A binder for the RNA polymerase sigma factor 54 DNA-binding domain-containing protein from the DPANN group faced a surface of mixed chemistry. Leucines and aromatic rings lay among amide and charged side chains on a largely helical site, so the problem was to cover the nonpolar groups without leaving their polar neighbours cut off from both water and bonding partners.

The target sequence, possibly one domain of the protein, was: MSGGNYSNEIFTTLQDRFNLNENQLKNYLQQTLNNLNKPFIPISIFSHKLTPLESIVKYLKEEKNLTFHEISKLLKRNEKNLWHTYSTAKNKFPHKFKISSNDLQIPLDIFSNKIPPMKTIVKYLREQKSLSYHDIGILLKKNERTIWTSYNRK

The starting design, a 68-residue minibinder, was: QSYTPPEKMSLRILQAMGEIIVKLLAEGKITDPKEREEAKAILRFMLANPNYMPKGFSRKEIEAVIAQ

This is the structural model for those sequences.
């Protein structure tokens, strides 16, 4: 691959330093290379009095300096609706988010229009980060029963 | 022992390597004690040099894997 023979270089380095299975390394490499180019968002943006979508749009606009056109492409949502969402978020929470390197990171591409965003967040944290409902409640500043309902209710 | 990256290895390659190492350690795929310590040394380097930290993991997650 031109300019970025990353898979071969990473693969050789890991095999030289560790005695690892070639097929497992190939799977990890593919996942990792996909992650290098996709956006992640910190969990802490969801602990305020904003809807999940309001939190995401405000974060992308204010912390990543994206245009509404760029956000529209990332979220597959209409620009006009995003403008309104951002305006509402800014009125509800007119401060910049406080973000820590200790914040769990959520890949942006898990969000879709088919599943409510809070359920999506809880599902990711349960299934990919192996967190308890209690820990998720602490992170999102919501009680544990609300978290359980978000995950389990249809 | 401390870890120093090769001069030729780019930031993106180091981030990718770190992500793979976190997953391998968390899943118990690196079993040799010497290899485990080498893997942890790389992750300690990334905690000390946050630009190299893998995307998708918090400092707490990386610290937890090192503590195993």
């Amino acid at each position: 691959m031109s300019g970025g023979n990353y898979s071969n270089e990473i693969f050789t380095t890991l095999q030289d330093r560790f005695n690892l299975n070639e097929n497992q390394l190939k799977n990890y490499l593919q996942q990792t290379l996909n992650n290098l180019n996709k956006p992640f968002i910190p969990i802490s943006i969801f602990s305020h009095k904003l809807t999940p979508l309001e939190s995401i749009v405000k974060y992308l606009k204010e912390e990543k300096n994206l245009t509404f056109h760029e956000i529209s492409k990332l979220l597959k949502r209409n620009e006009k609706n995003l403008w309104h969402t951002y305006s509402t978020a800014k009125n509800k929470f007119p401060h910049k988010f406080k973000i820590s390197s200790n914040d769990l990171q959520i890949p942006l591409d898990i969000f879709s229009n088919k599943i409510p965003p809070m359920k999506t967040i809880v599902k990711y944290l349960r299934e990919q980060k192996s967190l308890s409902y209690h820990d998720i409640g602490i992170l999102l500043k919501k009680n544990e029963r609300t978290i359980w309902t978000s995950y389990n209710r249809k | 022992q401390s870890y120093t990256p090769p001069e030729k290895m780019s930031l993106r390659i180091l981030q990718a390597m770190g992500e793979i190492i976190v997953k391998l350690l968390a899943e118990g795929k690196i079993t040799d004690p010497k290899e485990r310590e080498e893997a942890k040394a790389i992750l300690r380097f990334m905690l000390a040099n946050p630009n190299y930290m893998p995307k998708g993991f918090s400092r707490k997650e990386i610290e937890a894997v090192i503590a195993q």

All structures were predicted, and changes in binding were scored by a computational model rather than measured. Each step applied its replacements to the running best, initially the starting design.

Step 1 made the replacement K55→A in a binder loop. The starting design could not be placed reliably on the target, so neither K55 nor any of its other residues had assignable contacts. Predicted affinity was essentially unchanged, and the replacement was not kept. Removing the long, positively charged side chain left the placement unresolved.

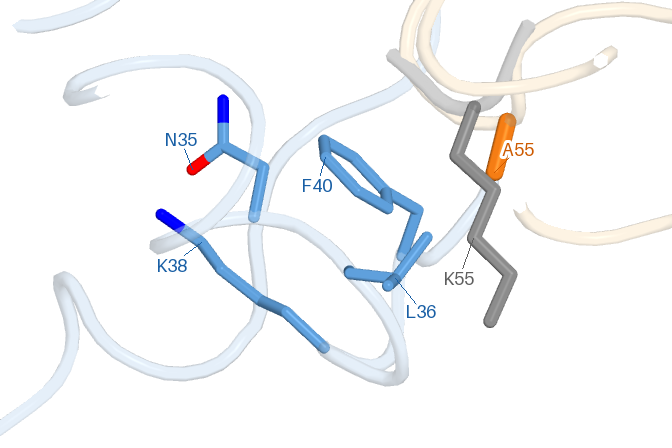
Binder replacement K55→A, with the old side chain in gray, the new one in orange, and target N35, L36, K38 and F40 in blue. Only one of the repeated predictions is pictured each time, with dashes for its possible hydrogen bonds; a bond that most other predictions lack is treated as absent in the text.

Step 2 combined I20→T in the binder's first helix with E38→L in its second. The variant was inferior by the score, and its position on the target was uncertain. Either the loss of hydrophobic bulk or the loss of a negative charge could have been responsible.

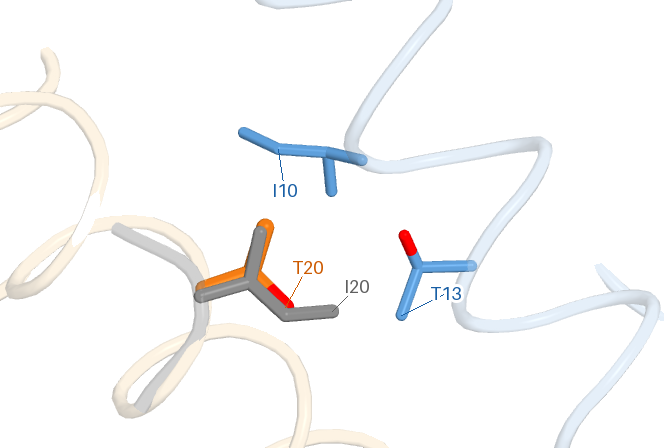
I20→T with target I10 and T13, the old binder laid onto the new pose.

In step 3, R12→Q removed a charge from the binder's first helix and I30→F put an aromatic ring in a loop. The score did not distinguish this variant from the running best. No dependable arrangement emerged to show what either side chain touched.

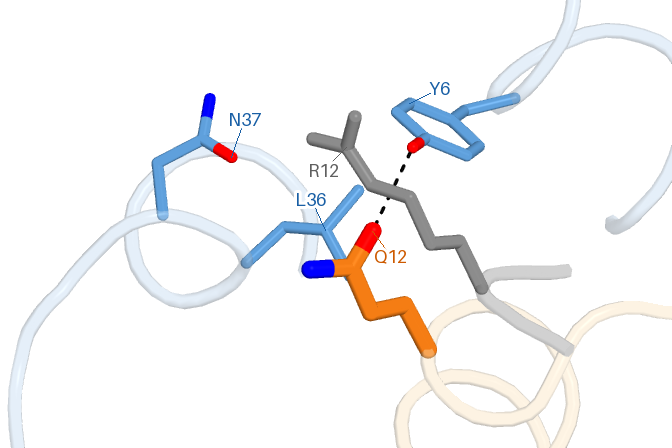
R12→Q with target Y6, L36 and N37.

Step 4 replaced two binder arginines, through R12→M and, in the third helix, R59→S. Predicted affinity stayed about level, and neither replacement was carried forward. M12 rested against target F18, while S59 had no consistent partner. Methionine is a suitable neighbour for an aromatic ring, but the contact came with no net advantage.

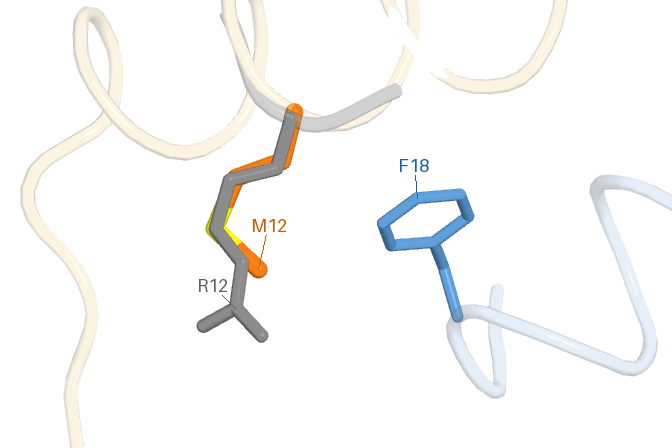
R12→M with target F18, the old binder laid onto the new pose.

Step 5 made the binder's first helix more hydrophobic with A16→I and E19→A. There was no appreciable change in predicted affinity, and the starting design was retained. The added nonpolar character did not settle where the helix lay.

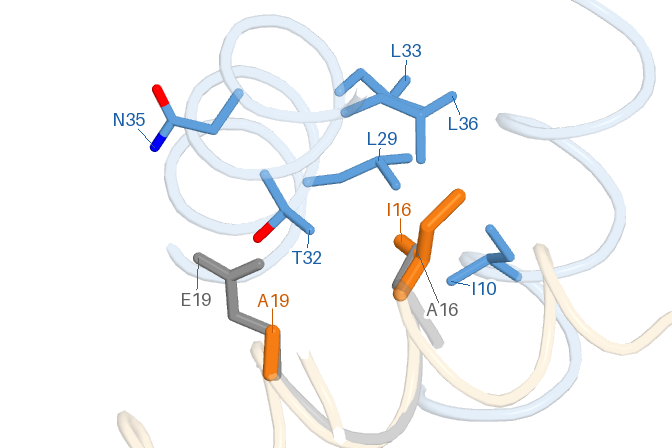
A16→I and E19→A with target I10, L29, T32, L33, N35 and L36.

Two binder loops were altered in step 6, by K29→F and S58→P. Predicted affinity decreased. Proline may have restricted the backbone just ahead of the third helix, but without a reliable model of the complex the loss could not be assigned to either replacement.

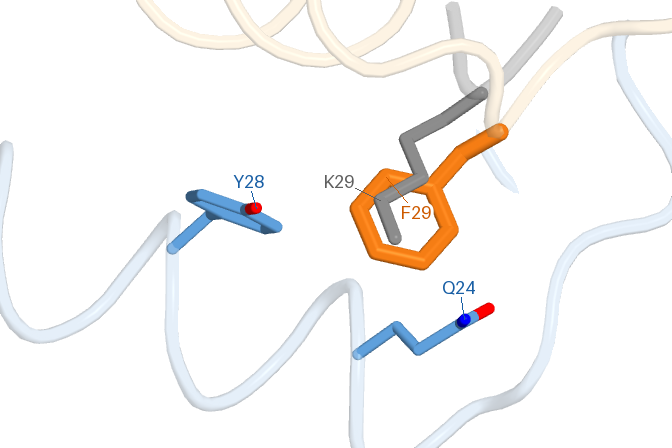
K29→F with target Q24 and Y28.

Step 7 shortened a binder loop side chain with I30→V and introduced E35→P into the second helix. By the score, the result was inferior to the running best. No contacts could be established to explain this, although proline lacks a backbone amide hydrogen and may have disturbed the helix.

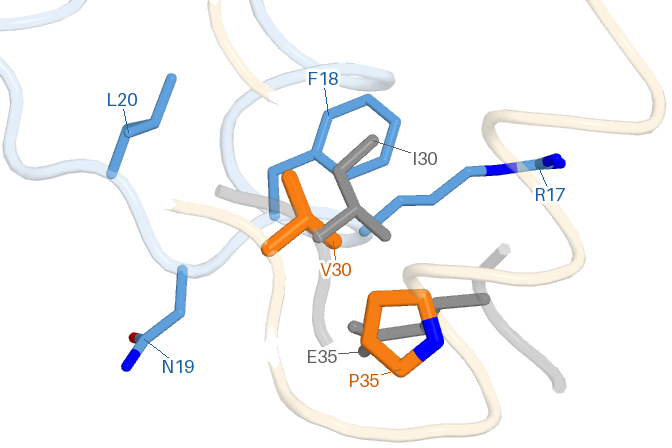
E35→P and I30→V with target R17, F18, N19 and L20.

Step 8 paired R12→Y with E19→D, placing a ring and a shorter acid on the binder's first helix. The pair decreased predicted affinity and left the binding geometry in doubt. Aspartate favors helices less than glutamate does, which was one possible cause.

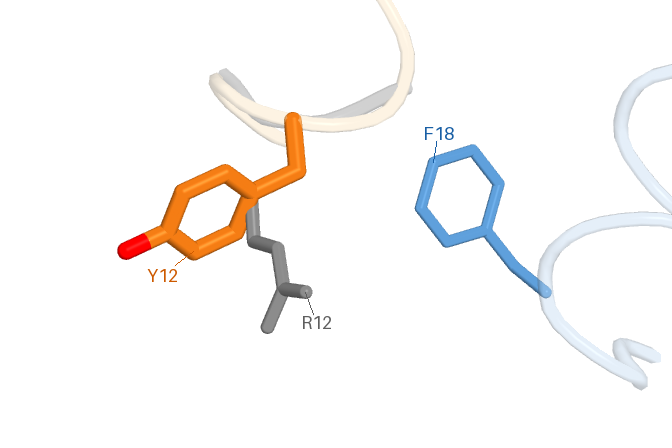
R12→Y with target F18, the old binder laid onto the new pose.

In step 9, S10→I changed the loop leading into the binder's first helix, and E19→S changed the helix itself. This design was inferior by the score and had no well-defined position. Every variant lacking E19 also carried another replacement, so the glutamate's own contribution remained unknown.

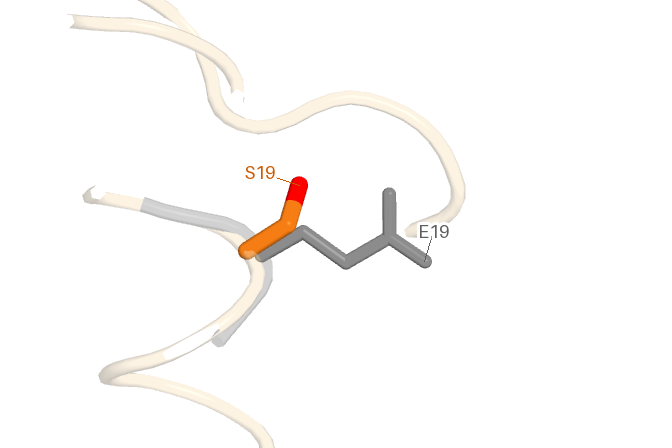
E19→S, the old binder laid onto the new pose, with no target residue near enough to be drawn.

Step 10 changed adjacent residues of the binder's first helix, A16→V and M17→K. Predicted affinity decreased, and the starting design remained the running best. Contacts were again unassignable, though a β-branched residue in a helix and a charge in place of a hydrophobic side chain were both plausible costs.

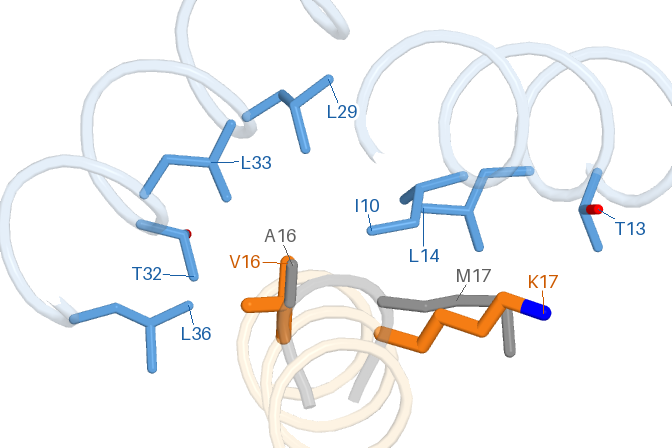
A16→V and M17→K with target I10, T13, L14, L29, T32, L33 and L36.

Step 11 made the single replacement G56→I, at a binder loop glycine with no established contacts. Predicted affinity increased, and the variant became the running best. The binder now had a defined position, with the I56 side chain against target F40 and its backbone hydrogen-bonded to target K129. Isoleucine probably supplied a nonpolar surface for the ring, which glycine could not, and may also have stiffened the loop in a shape suited to the hydrogen bond.

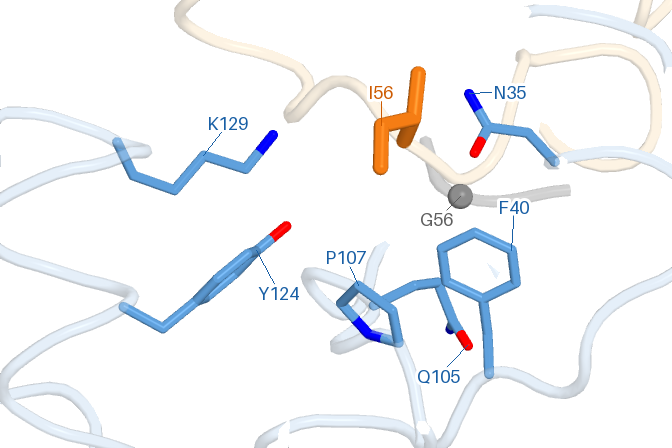
G56→I with target N35, F40, Q105, P107, Y124 and K129.

Step 12 introduced R12→I and L24→P into the first helix. Binder R12 had lain against target Y6 and L36 and formed hydrogen bonds to N37 and the L36 backbone, while binder L24 had touched target L20 and Y28. Predicted affinity decreased sharply. The variant could no longer be placed with confidence. An isoleucine side chain cannot form hydrogen bonds, and proline probably distorted the helix, but the two effects were not separated.

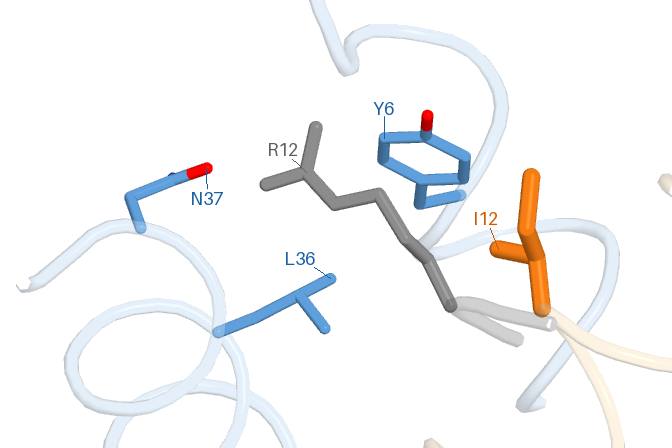
R12→I with target Y6, L36 and N37, the variant laid onto the earlier design's pose.

Step 13 combined Y3→P, near the binder's amino terminus, with E38→D. Y3 had rested on target R17, and E38 had only grazed target R17 and F18. The variant was far inferior by the score and lost its defined placement. Removing the ring may have cost useful packing against the arginine, and the shorter acid may have reached less far or weakened the second helix.

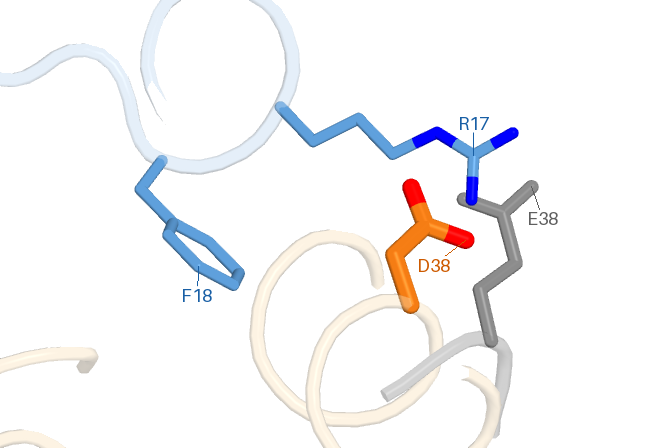
E38→D with target R17 and F18.

In step 14 the replacements were R12→K and R59→W. Binder R12 had engaged target Y6, L36 and N37, and binder R59 had formed a hydrogen bond to target N102. Predicted affinity held roughly steady, so the running best kept both arginines. K12 preserved the packing and the bond to target N37 but not that to the L36 backbone, while W59 lay against target N102 without a hydrogen bond. The lost bonds may have mattered little, or the tryptophan's packing may have compensated.

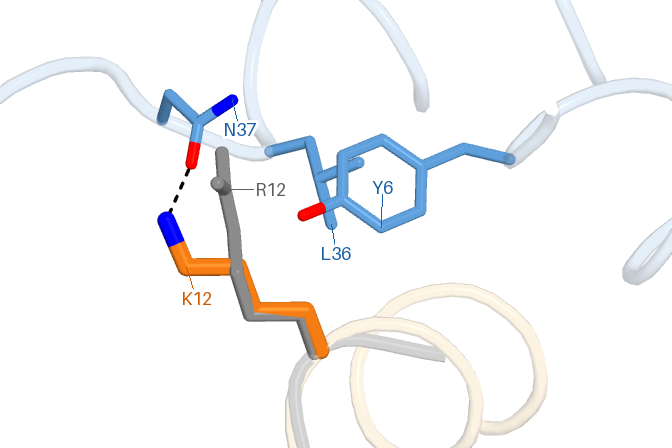
R12→K with target Y6, L36 and N37.

Step 15 made two conservative replacements in the binder's first helix, I21→L and E27→D. I21 had contacted target L14 and F18, and E27 had both touched target Y28 and hydrogen-bonded to it. The design was superior by the score, and both replacements were carried forward. L21 and D27 kept the same partners. Elsewhere, binder E35 gained a hydrogen bond to the backbone of target N19 and binder E38 settled against target F18, while binder R12 lost its contact with target Y6. The altered side-chain shapes may have let the second helix sit closer, though neither replacement could be credited alone.

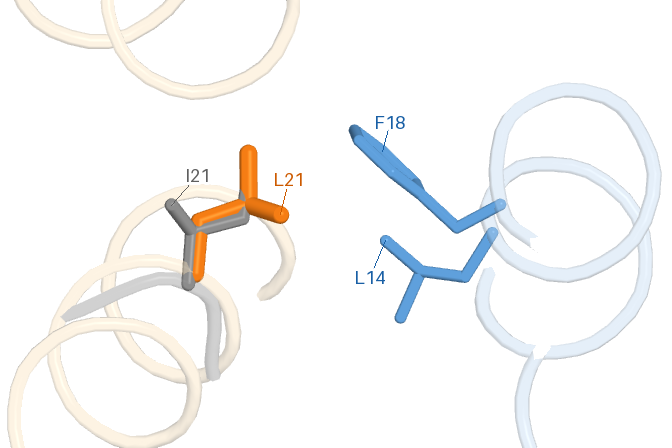
I21→L with target L14 and F18.

Step 16 applied I20→M and K23→Y to the first helix. Binder I20 had sat among target L14, Y28, L29 and T32, and binder K23 had lain along target Y28 with a hydrogen bond to Q31. A large increase in predicted affinity made this the running best. M20 kept the isoleucine's partners and also reached target L25. Y23 preserved the lysine's interactions and added packing against target Q31. Binder L24 also gained contact with target L25, and binder I56 with target N35. The longer, flexible methionine probably filled the hydrophobic patch more fully, while tyrosine offered a broad ring without giving up hydrogen bonding. The gain belonged to the pair.

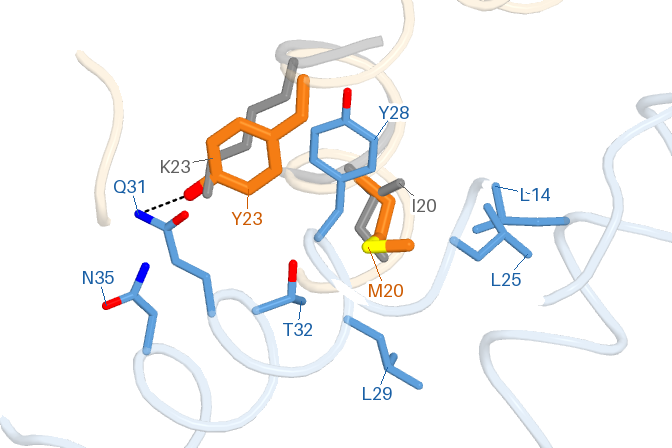
I20→M and K23→Y with target L14, L25, Y28, L29, Q31, T32 and N35.

Step 17 made the replacement E38→N alone. In the running best, this binder glutamate lay against target R17 and F18 and formed a salt bridge with R17. Predicted affinity decreased greatly, and no reliable placement remained. Asparagine is shorter and uncharged, so loss of the salt bridge was a likely cause. The earlier variants with leucine or aspartate here were consistent with a need for both charge and reach, although each had carried a second replacement.

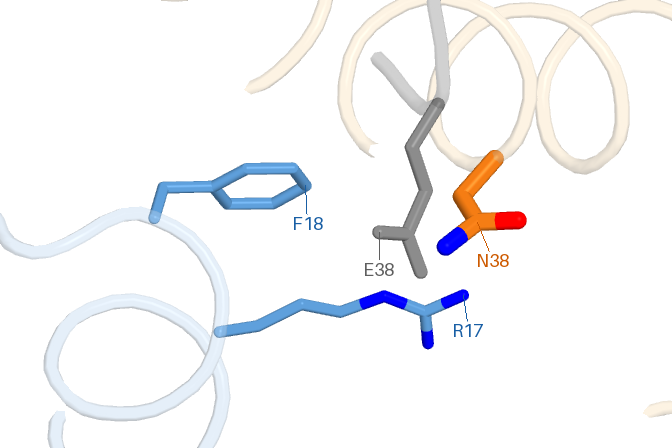
E38→N with target R17 and F18.

Step 18 paired I56→F with R59→A. Binder I56 had touched target N35 and F40 and bonded through its backbone to target K129, while binder R59 had hydrogen-bonded to target N102. The variant was inferior by the score and was set aside. F56 retained the isoleucine's interactions, whereas A59 made no lasting contact. Losing contact with target N102, which tryptophan had maintained in step 14, may have been the cost, but a poorer fit of the bulkier ring was also possible.

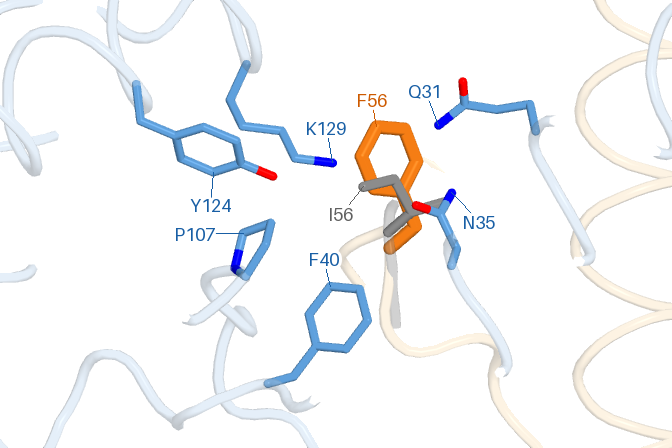
I56→F with target Q31, N35, F40, P107, Y124 and K129.

The best design overall came from step 16 and carried I20→M, I21→L, K23→Y, E27→D and G56→I. It was far superior to the starting design by the score, and its interface was predicted with confidence. Its sequence was: QSYTPPEKMSLRILQAMGEMLVYLLADGKITDPKEREEAKAILRFMLANPNYMPKIFSRKEIEAVIAQ

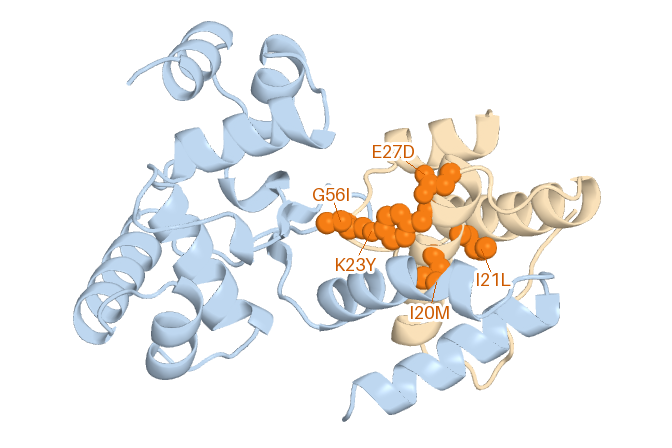
The whole final complex, with the target in pale blue, the binder in pale orange and the side chains that differ from the start as orange spheres.

Taken together, the predictions favored a binder whose first helix presented a nonpolar face, formed by M17, M20, L21 and L24, to target L14, F18, L20, L25, Y28 and L29. Methionine at binder position 20 with tyrosine at 23 was a favored pair, as was leucine at 21 with aspartate at 27. Hydrogen bonds bordered this face, joining binder Y23 to target Q31, D27 to target Y28, E19 to target N35 and R12 to target N37. Beyond that helix, the clearest preferences were for glutamate at binder position 38, paired with target R17, and for isoleucine over glycine at 56, against target F40. Lysine at 12 and tryptophan at 59 were tolerated together. The predictions argued against a shorter, neutral side chain at 38. Less certainly, because the replacements came in pairs, they also disfavored proline within the binder's helices or in place of Y3, aspartate at 38, polar or charged residues at 17 and 20, and phenylalanine at 56 combined with alanine at 59.